# Reading a nanobody interface on the copper chaperone PCu(A)C

The target is the copper chaperone PCu(A)C from a Dadabacteria bacterium, a member of a protein family that handles copper outside the bacterial cytoplasm. The binder is a nanobody, a single antibody domain that reaches its target mainly through three loops, the CDRs. Two of them matter here: CDR2, around residues 52 to 58, and the long CDR3, from about 99 to 112.

Target sequence: MRKRLLFLLLFFLLPAPLAHGEGISVKDPWVRQNPPGTSVTAAYMVIENPGADDELLGISCACAREASIHVIEMKEDSDSMVMREVPSIAVPSGASLALSPGGTHVMLMGLSGDMDKSVVLELEFRSGARISVTAPVLSPKAARKHDHH

Starting nanobody: QVQLVESVGGLVQPGDSLRLSCAASGPDFDDYVMAWFRQVPGKEREFVSHIRTDGRTKYADSVEGRFTISRDSAKRTVYLQMNTLAPEDTAAYYCAAVDSSGPADENFLFWESWGQGTLVTVSS

Backbone model:
């Protein structure tokens, strides 16, 4: 009961969008253009956190029915990789967390029809920060030319 | 950027064999890992086989022992020999390529270049 009253007061007194989380920024967001006839793709970005420890809880996109965070784990032989879904990923104080092909990434599943040239991704953090970014839909080769790291 | 064109597929009977080819255009064929994927409408694109630049191969469990991938650098072509075909092998078959500096992966999202696909139908 006390917790619900606090949320109602905060929401009513602070109508500000939570998309501008304190200190956290998202750089170079992009979504892989899915091959024709597929309903799954991936989203990539760099998350920078100059503030306190935080945690990415999820990403959503109107372009997809659901989204999930995945990590890549190498098996004993170097030719085998396994994707594992995780409920969240840490974004420690001062970290620059890359979500990249062949590494940690977000799967977008249940794509409905052709994607536009760009999509809006909404990120939700444990701190309560919510960040909305516009991500171009790119082929992997076009994304490498776009990436200046 | 490599461009990939698959051969014409076909309609075959159960137990038949069929050989697919994929011609690669552009430079540096020998720098690419080559793969075959397949897709049934309404399902996700699934890994069939890949062949690395040094000739090492990998197969999905469902095709191992029946399918053979090979490559010919002089013709800039990758092949898929499909033996003992069953109705379950009916799909659109796609050729794919990725630069050899990255790991070859069964997840189709890691593959950079794709052909337009070719239909293989095995009667039921």
């Amino acid at each position: 009961m006390r917790k619900r009253l606090l949320f109602l007061l905060l929401f009513f007194l602070l109508p500000a969008p939570l998309a501008h989380g304190e200190g956290i920024s998202v750089k170079d967001p992009w979504v892989r253009q899915n091959p024709p006839g597929t309903s799954v793709t991936a989203a990539y970005m760099v998350i920078e956190n100059p503030g306190a420890d935080d945690e990415l809880l999820g990403i959503s996109c109107a372009c997809a029915r659901e989204a999930s965070i995945h990590v890549i784990e190498m098996k004993e032989d170097s030719d085998s990789m396994v994707m594992r879904e995780v409920p969240s990923i840490a974004v420690p104080s001062g970290a620059s967390l890359a979500l990249s092909p062949g590494g940690t990434h977000v799967m977008l599943m249940g794509l409905s029809g052709d994607m536009d040239k760009s999509v809006v991704l909404e990120l939700e953090f444990r701190s309560g920060a919510r960040i909305s970014v516009t991500a171009p839909v790119l082929s992997p080769k076009a994304a490498r030319k776009h990436d200046h790291h | 950027q490599v461009q990939l064109v698959e051969s014409v597929g076909g309609l075959v009977q159960p137990g038949d064999s069929l050989r697919l080819s994929c011609a690669a255009s552009g430079p540096d064929f020998d720098d690419y890992v080559m793969a075959w994927f397949r897709q049934v409408p309404g399902k996700e694109r699934e890994f069939v086989s890949h062949i690395r630049t040094d000739g090492r191969t990998k197969y999905a469990d469902s095709v191992e022992g029946r399918f053979t991938i090979s490559r010919d650098s002089a013709k800039r072509t990758v092949y898929l020999q499909m033996n003992t075909l069953a109705p379950e092998d009916t799909a659109a078959y796609y050729c794919a390529a990725v630069d050899s500096s990255g790991p070859a992966d069964e997840n189709f999202l890691f593959w950079e270049s794709w052909g337009q696909g070719t239909l293989v139908t095995v009667s039921s």

Residues are numbered straight along each chain, not by an antibody scheme. Both the structures and the effects on binding come from a structure prediction model's view of the interface; nothing was measured.

The starting design has no reliably predicted placement on the target, so none of its contacts can be named. It does have a varied CDR3, with acidic, aromatic and small residues, and a CDR2 rich in positive charge. Each variant below is compared with the template, meaning the best design so far.

## 1. p.Arg52Leu + p.Glu112Asp

What happens when CDR2 loses a positive charge and a CDR3 acid gets shorter? Arg52 becomes an uncharged, greasy leucine, while Glu112 keeps its charge on a side chain one carbon shorter. What either residue touches in the template is unresolved.

Result: The modelled interaction is essentially unchanged, and the template stays as it was. The variant has no dependable placement either, so contacts cannot explain the outcome.

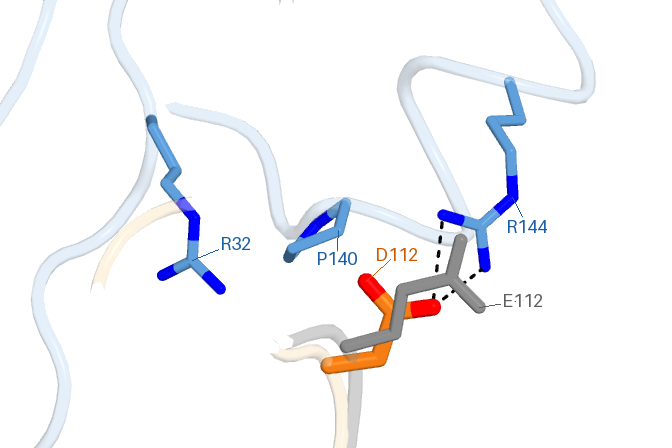
Close-up of p.Glu112Asp with target residues Arg32, Pro140 and Arg144; the old side chain is gray, the new one orange and the target blue. Dashes in these pictures mark polar contacts in a single prediction; the text follows the consensus of the predictions, so the two can differ.

## 2. p.Arg56Leu

Does the other CDR2 arginine need its charge? Leucine at position 56 can still make greasy contacts but can no longer pair with an acid. Again, the template gives no trustworthy partner for Arg56.

Result: No real change in the modelled interaction, so Arg56 is kept. With the binder still not confidently placed, this says little about what the position needs once docked.

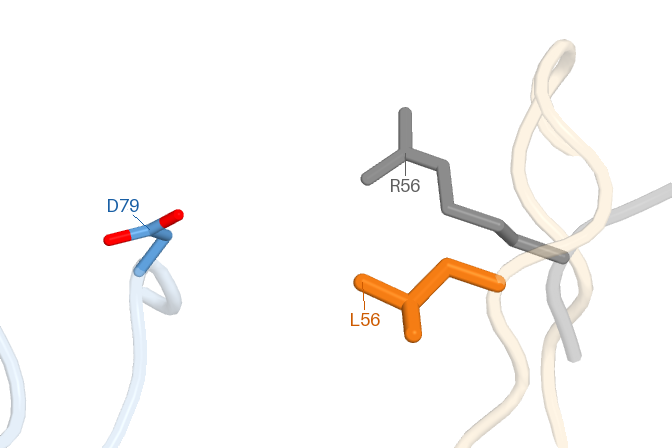
Close-up of p.Arg56Leu with target residue Asp79.

## 3. p.Gly102Met + p.Phe108Leu

Can CDR3 use a different spread of greasy side chains? Gly102, which has no side chain, becomes a long, flexible methionine, and the flat ring of Phe108 gives way to a smaller, branched leucine. Neither old residue has a resolved contact.

Result: The modelled interaction gets stronger, and both substitutions enter the template. Leu108 now rests against the target's Pro35, Thr38 and Val40, while Met102 grazes Pro101 and Gly102. Greasy side chains probably suit this largely nonpolar surface, though the pair was not separated.

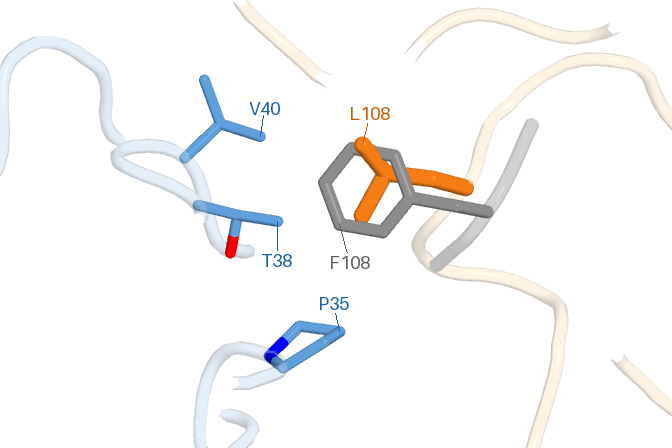
Close-up of p.Phe108Leu with target residues Pro35, Thr38 and Val40.

## 4. p.Asp105Phe + p.Phe110Tyr

Would CDR3 gain from a new ring at 105 and a hydroxyl on the ring at 110? In the template, Asp105 lightly meets the target's Met81 and Met83, and Phe110 lies against Ile72 and Gly102.

Result: The modelled interaction holds level, and the template is retained. Phe105 finds no lasting contact, while Tyr110 sits against Pro101 and Gly102 instead of Ile72. The aromatic contact at 110 has perhaps shifted rather than grown, which would fit the flat outcome.

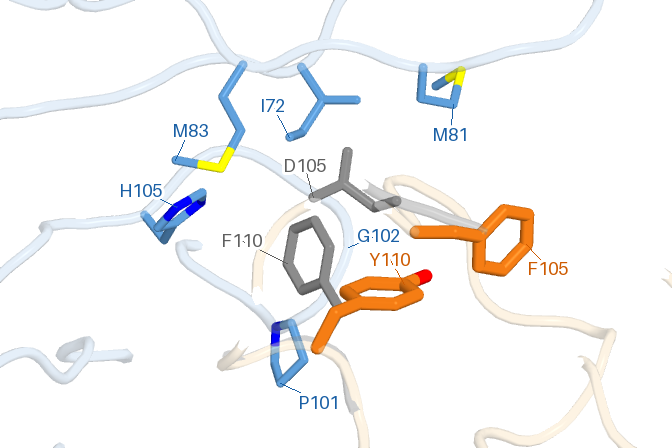
Close-up of p.Asp105Phe + p.Phe110Tyr with target residues Ile72, Met81, Met83, Pro101, Gly102 and His105.

## 5. p.Ala104Arg + p.Leu109Gly

What if a small residue becomes large and charged while a large one shrinks to nothing? Ala104 only brushes the target's Met81. Leu109 does more: its backbone hydrogen-bonds to Arg32, and its side chain lies against Arg32, Val40, Thr41 and Ala42.

Result: The modelled interaction gets weaker, and the template carries on without these edits. The variant loses its reliable placement. Glycine removes all of Leu109's greasy surface, a likely contributor, but the added arginine could also be to blame.

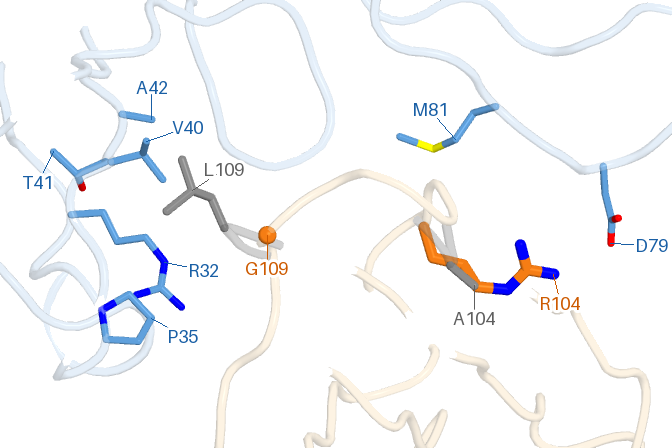
Close-up of p.Ala104Arg + p.Leu109Gly, with the variant laid onto the earlier design's pose, and target residues Arg32, Pro35, Val40, Thr41, Ala42, Asp79 and Met81.

## 6. p.Lys58Gln

Does CDR2 need a charge at position 58, or is a polar group enough? Lys58 makes slight contact with the target's Ser80. Glutamine is neutral but can still hydrogen-bond.

Result: The modelled interaction stays about the same, and Lys58 remains in the template. Gln58 does hydrogen-bond to Ser78 and Ser80 and nestles against Ser80. Why these extra contacts bring no gain is not apparent from the model.

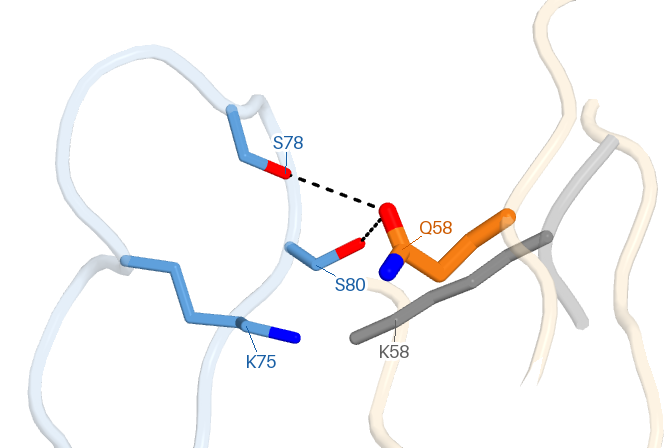
Close-up of p.Lys58Gln with target residues Lys75, Ser78 and Ser80.

## 7. p.Pro103Phe + p.Leu109Phe

Can two aromatic rings do better than a proline and a leucine? Pro103 rests on the target's Met81. Leu109 keeps its backbone hydrogen bond to Arg32 and its side-chain contacts with Arg32, Val40, Thr41 and Ala42.

Result: The modelled interaction gets much weaker, so neither ring is adopted. No dependable placement survives. The bulkier rings may not fit where the smaller side chains did, but the pair does not show which one matters more.

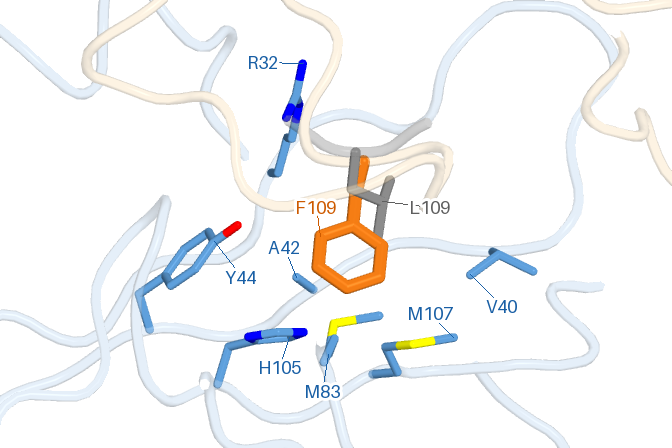
Close-up of p.Leu109Phe with target residues Arg32, Val40, Ala42, Tyr44, Met83, His105 and Met107.

## 8. p.Asp99Pro + p.Asn107His

What do a stiffer residue early in CDR3 and a ring near its middle do? Asp99 has no lasting contact with the target. Asn107, small and polar, sits against Met83.

Result: The modelled interaction gets much stronger, and both substitutions join the template. His107 covers Met83 and Met107, while Pro99 still touches nothing steadily. Elsewhere, Pro103 reaches Gly102 and Asp105 hydrogen-bonds to the backbone of Met81, although the binder's Glu44 loses its contact with Ser39. Histidine's larger, aromatic surface plausibly suits the methionines, but proline's share is unknown.

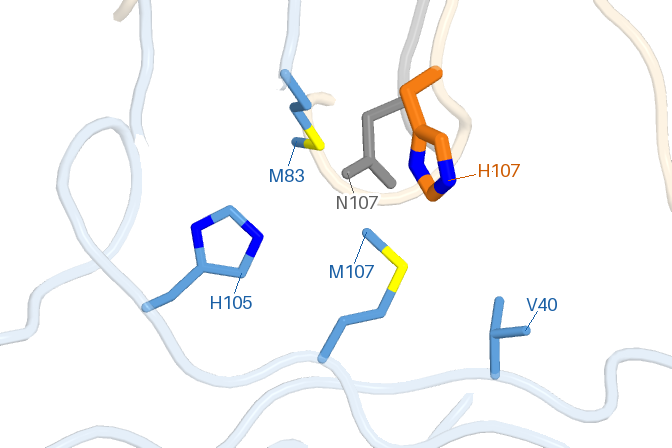
Close-up of p.Asn107His with target residues Val40, Met83, His105 and Met107.

## 9. p.Asp105Arg + p.Leu108Val

How does the template respond to a reversed charge at 105 and a trimmed side chain at 108? Asp105 hydrogen-bonds to the backbone of the target's Met81 and rests against that residue. Leu108 lies on Pro35 and Val40.

Result: A large loss in the modelled interaction leaves the template unchanged. Arg105 moves to Ile72, and Val108 only skims Pro35, Thr38 and Val40. The binder's Arg52 gains a salt bridge with Asp79, but Leu109 loses its side-chain contact with Arg32. Valine's smaller greasy surface may contribute, as may the lost bond at 105.

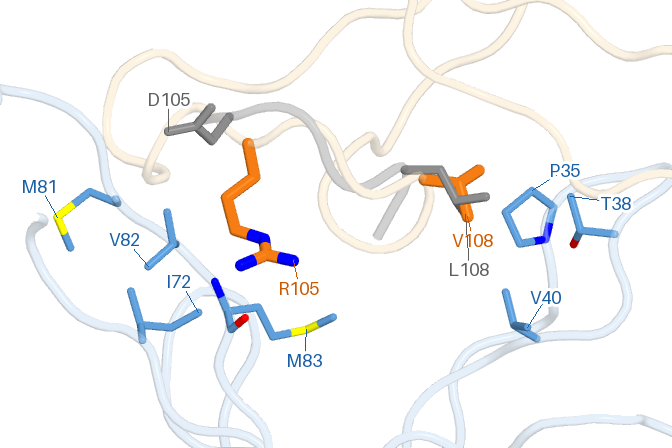
Close-up of p.Asp105Arg + p.Leu108Val with target residues Pro35, Thr38, Val40, Ile72, Met81, Val82 and Met83.

## 10. p.Ala104Val

Is there room for a little more bulk at position 104? Ala104 makes only a glancing contact with the target's Met81, and valine adds two methyl groups.

Result: The modelled interaction weakens, and alanine stays in the template. Val104 touches Met81 just as lightly. Around it, Phe110 gains contact with Gly102 while Met102 loses Pro101. The extra bulk may unsettle the loop without buying any contact of its own.

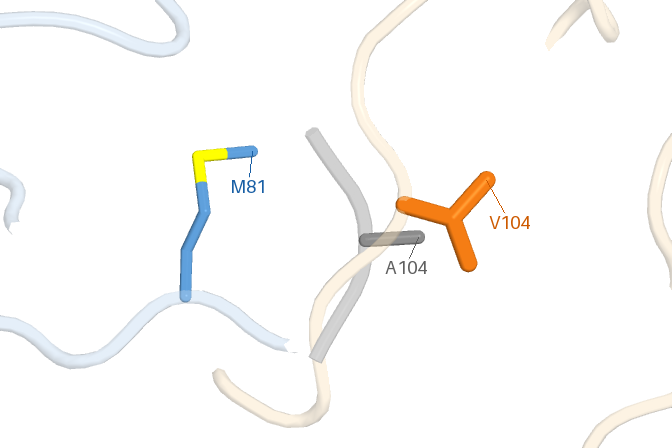
Close-up of p.Ala104Val with target residue Met81.

## 11. p.Lys58His

Can a ring replace the long, charged side chain at 58? In the present template, Lys58 hydrogen-bonds to the target's Ser80. Histidine is shorter and usually mostly neutral.

Result: The modelled interaction gets weaker, so Lys58 is retained. His58 gives up Ser80 and has only a faint contact with Lys75, although Asp105 gains a hydrogen bond to the backbone of Val82. Losing the polar contact with Ser80 is a likely reason.

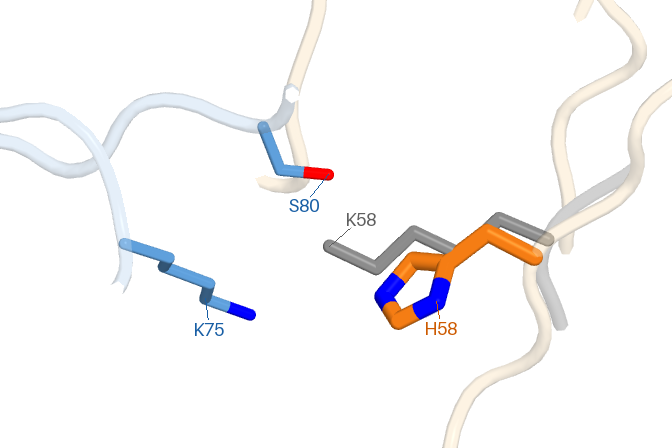
Close-up of p.Lys58His with target residues Lys75 and Ser80.

## 12. p.His107Leu + p.Leu109Met

Are greasy side chains interchangeable in the middle of CDR3? His107 covers the target's Met83 and Met107. Leu109 has its backbone hydrogen bond to Arg32 and side-chain contacts with Arg32, Val40, Thr41 and Met107.

Result: The modelled interaction falls sharply, and the template keeps both original residues. The placement is no longer reliable. Leucine lacks histidine's ring and methionine lacks leucine's branched shape, so fit may matter as well as greasiness, though the two effects cannot be separated.

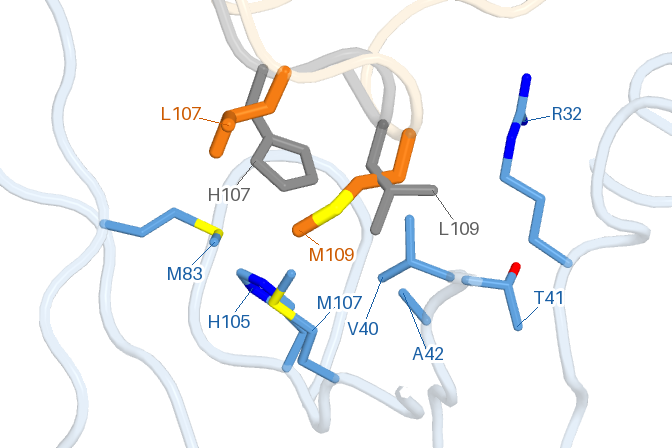
Close-up of p.His107Leu + p.Leu109Met with target residues Arg32, Val40, Thr41, Ala42, Met83, His105 and Met107.

## 13. p.Met102His + p.Asp105Glu

What if 102 turns polar and the acid at 105 grows by one carbon? Met102 lies on the target's Pro101. Asp105 hydrogen-bonds to the backbone of Met81 and also leans on its side chain.

Result: The modelled interaction is weaker, and the template stands. His102 has no steady contact, Glu105 keeps Met81 but not the hydrogen bond, and Pro103 lets go of Gly102. The lost greasy contact and the lost hydrogen bond are both plausible causes.

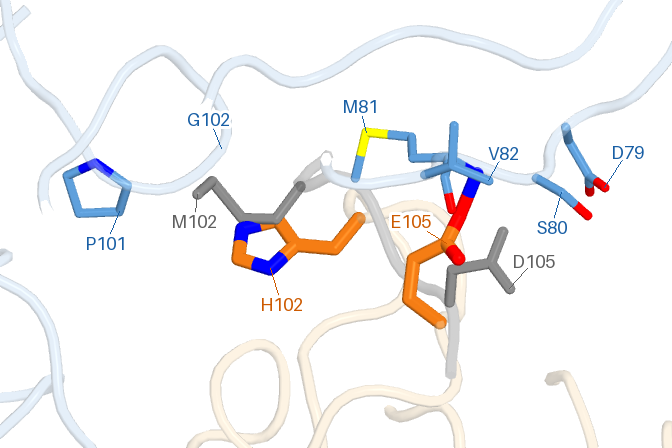
Close-up of p.Met102His + p.Asp105Glu with target residues Asp79, Ser80, Met81, Val82, Pro101 and Gly102.

## 14. p.Arg52Asn + p.Leu109Lys

How do a lost charge in CDR2 and a gained one in CDR3 play out together? Arg52 only just reaches the target's Asp79. Leu109 still holds Arg32 through its backbone and covers Arg32, Val40, Thr41 and Met107.

Result: The modelled interaction becomes far weaker; neither edit is carried forward. The variant has no trustworthy placement. Lysine would put a positive charge near Arg32 and among greasy residues, a probable problem, though Asn52 may add to it.

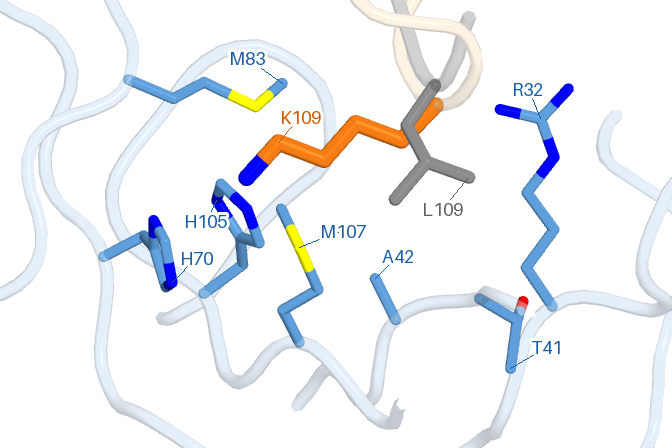
Close-up of p.Leu109Lys, with the variant laid onto the earlier design's pose, and target residues Arg32, Thr41, Ala42, His70, Met83, His105 and Met107.

## 15. p.Glu112Asp

With the binder now placed, does the length of the acid at 112 matter? Glu112 forms a salt bridge with the target's Arg144 and rests against Pro140. Aspartate carries the same charge on a shorter side chain.

Result: The modelled interaction gets weaker, and glutamate stays. Yet Asp112 shows the same salt bridge and the same contact with Pro140. The listed contacts therefore do not explain the loss.

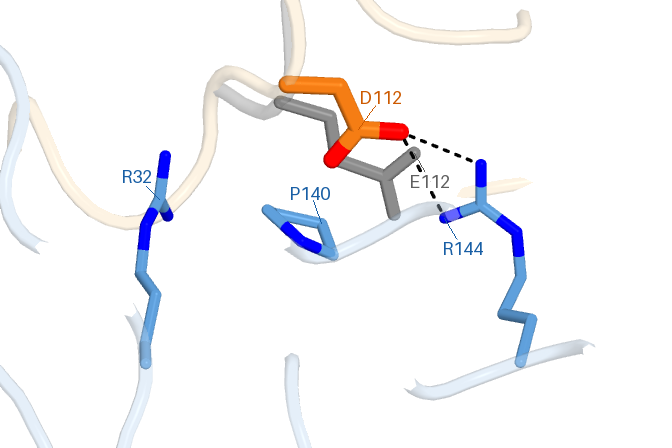
Close-up of p.Glu112Asp with target residues Arg32, Pro140 and Arg144.

## 16. p.Arg56His

Can histidine stand in for arginine at position 56? Arg56 now has a clear partner, a salt bridge with the target's Asp79. Histidine is shorter and less reliably charged.

Result: The modelled interaction weakens, so the template keeps Arg56. His56 makes no lasting contact. The missing salt bridge is the likely reason; the earlier leucine variant, tried before the binder had a reliable placement, could not test this.

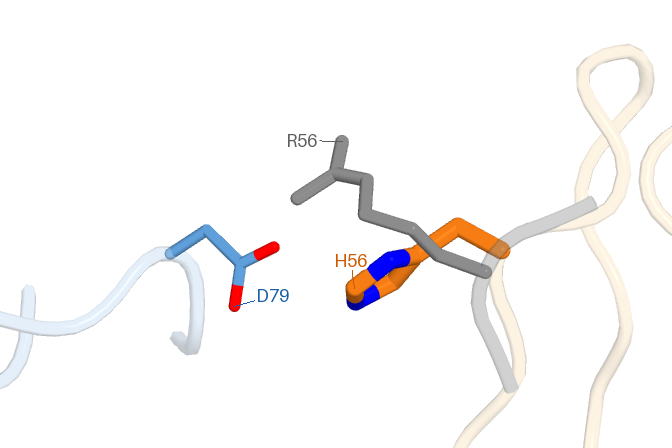
Close-up of p.Arg56His with target residue Asp79.

## 17. p.Asp105Gly

What is left at 105 when the side chain is removed altogether? Asp105 gives the template a hydrogen bond to the backbone of the target's Met81 and contact with its side chain. Glycine can offer neither.

Result: The modelled interaction gets stronger, and p.Asp105Gly joins the template. Gly105 itself only grazes Ser80 and Met81, but its neighbours gain: Ala104 forms a backbone-to-backbone hydrogen bond with Met81, Arg52 hydrogen-bonds to the backbone of Asp79, and Lys58 settles against Ser80. Glycine's small size and flexibility may let the loop settle better.

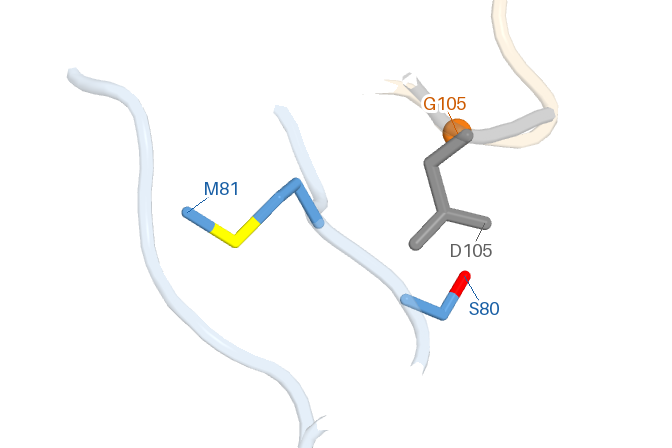
Close-up of p.Asp105Gly with target residues Ser80 and Met81.

## 18. p.Leu109Arg

Can position 109 take a positive charge with no other edit beside it? Leu109 hydrogen-bonds to the target's Arg32 through its backbone, and its side chain covers Arg32, Val40, Thr41, Met83 and Met107.

Result: The modelled interaction gets much weaker, and Leu109 stays. The binder adopts a different pose, in which Arg109 touches only Val40. A positive charge is probably a poor match for a greasy pocket beside Arg32.

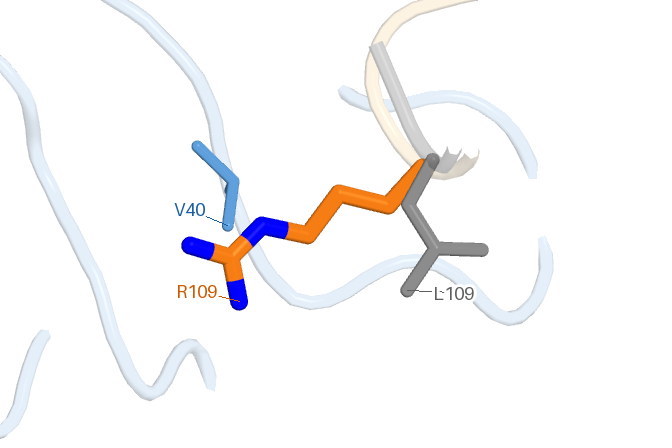
Close-up of p.Leu109Arg, with the old binder laid onto the new pose, and target residue Val40.

## The final design

The best design overall is the template from variant 17. It carries p.Asp99Pro, p.Gly102Met, p.Asp105Gly, p.Asn107His and p.Phe108Leu. Its modelled interaction is far stronger than the starting design's, and its placement is now predicted with confidence.

Final nanobody: QVQLVESVGGLVQPGDSLRLSCAASGPDFDDYVMAWFRQVPGKEREFVSHIRTDGRTKYADSVEGRFTISRDSAKRTVYLQMNTLAPEDTAAYYCAAVPSSMPAGEHLLFWESWGQGTLVTVSS

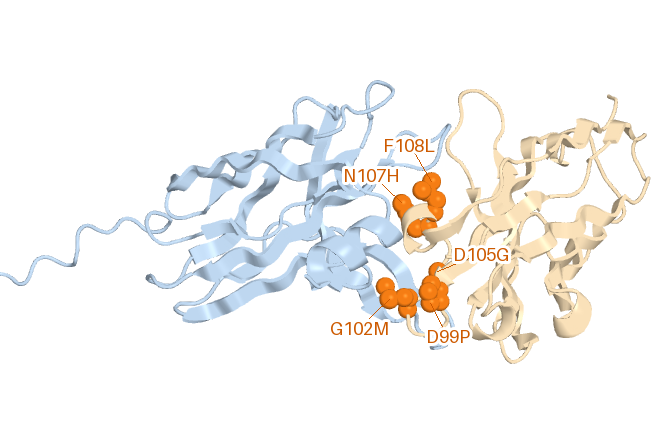
The whole final complex, with the target in pale blue, the binder in pale orange, and the side chains that differ from the start as orange spheres.

## What this target wants from a binder

The predictions favor a greasy CDR3 centre flanked by well-placed charges. Leu109 is the clearest anchor, set among the target's Arg32, Val40, Thr41, Met83 and Met107. Every replacement there accompanied a weaker modelled interaction, and arginine did so alone; glycine, phenylalanine, methionine and lysine each had a partner edit.

Around it, leucine at 108 suits Pro35, Thr38 and Val40, histidine at 107 suits Val40, Met83 and Met107, and methionine at 102 suits Pro101. These preferences are less certain, because each was tested only in pairs. Phe110 covers Ile72, Met81, Val82 and Met83; tyrosine there, also paired, made no difference.

The stretch facing Met81 favors small residues. Alanine beats valine at 104, and glycine beats aspartate at 105. Pro103 also fits here, though its only replacement came with a change at 109.

Charge pays at the edges. Arg56 pairs with Asp79, and Glu112 with Arg144, where glutamate is favored over aspartate for reasons the contacts leave open. Arg52 also reaches Asp79, but its own worth was never isolated. At 58, lysine or glutamine serves beside Ser80 and histidine does worse; lysine does sit near the like-charged Lys75.

The framework helps too: Gln39, Glu44 and Arg45 hydrogen-bond to the target's loop at Pro36 to Ser39, and Trp114 rests on Pro35.

The main things to avoid are a positive charge at 109, added bulk at 104, and the loss of the arginine at 56.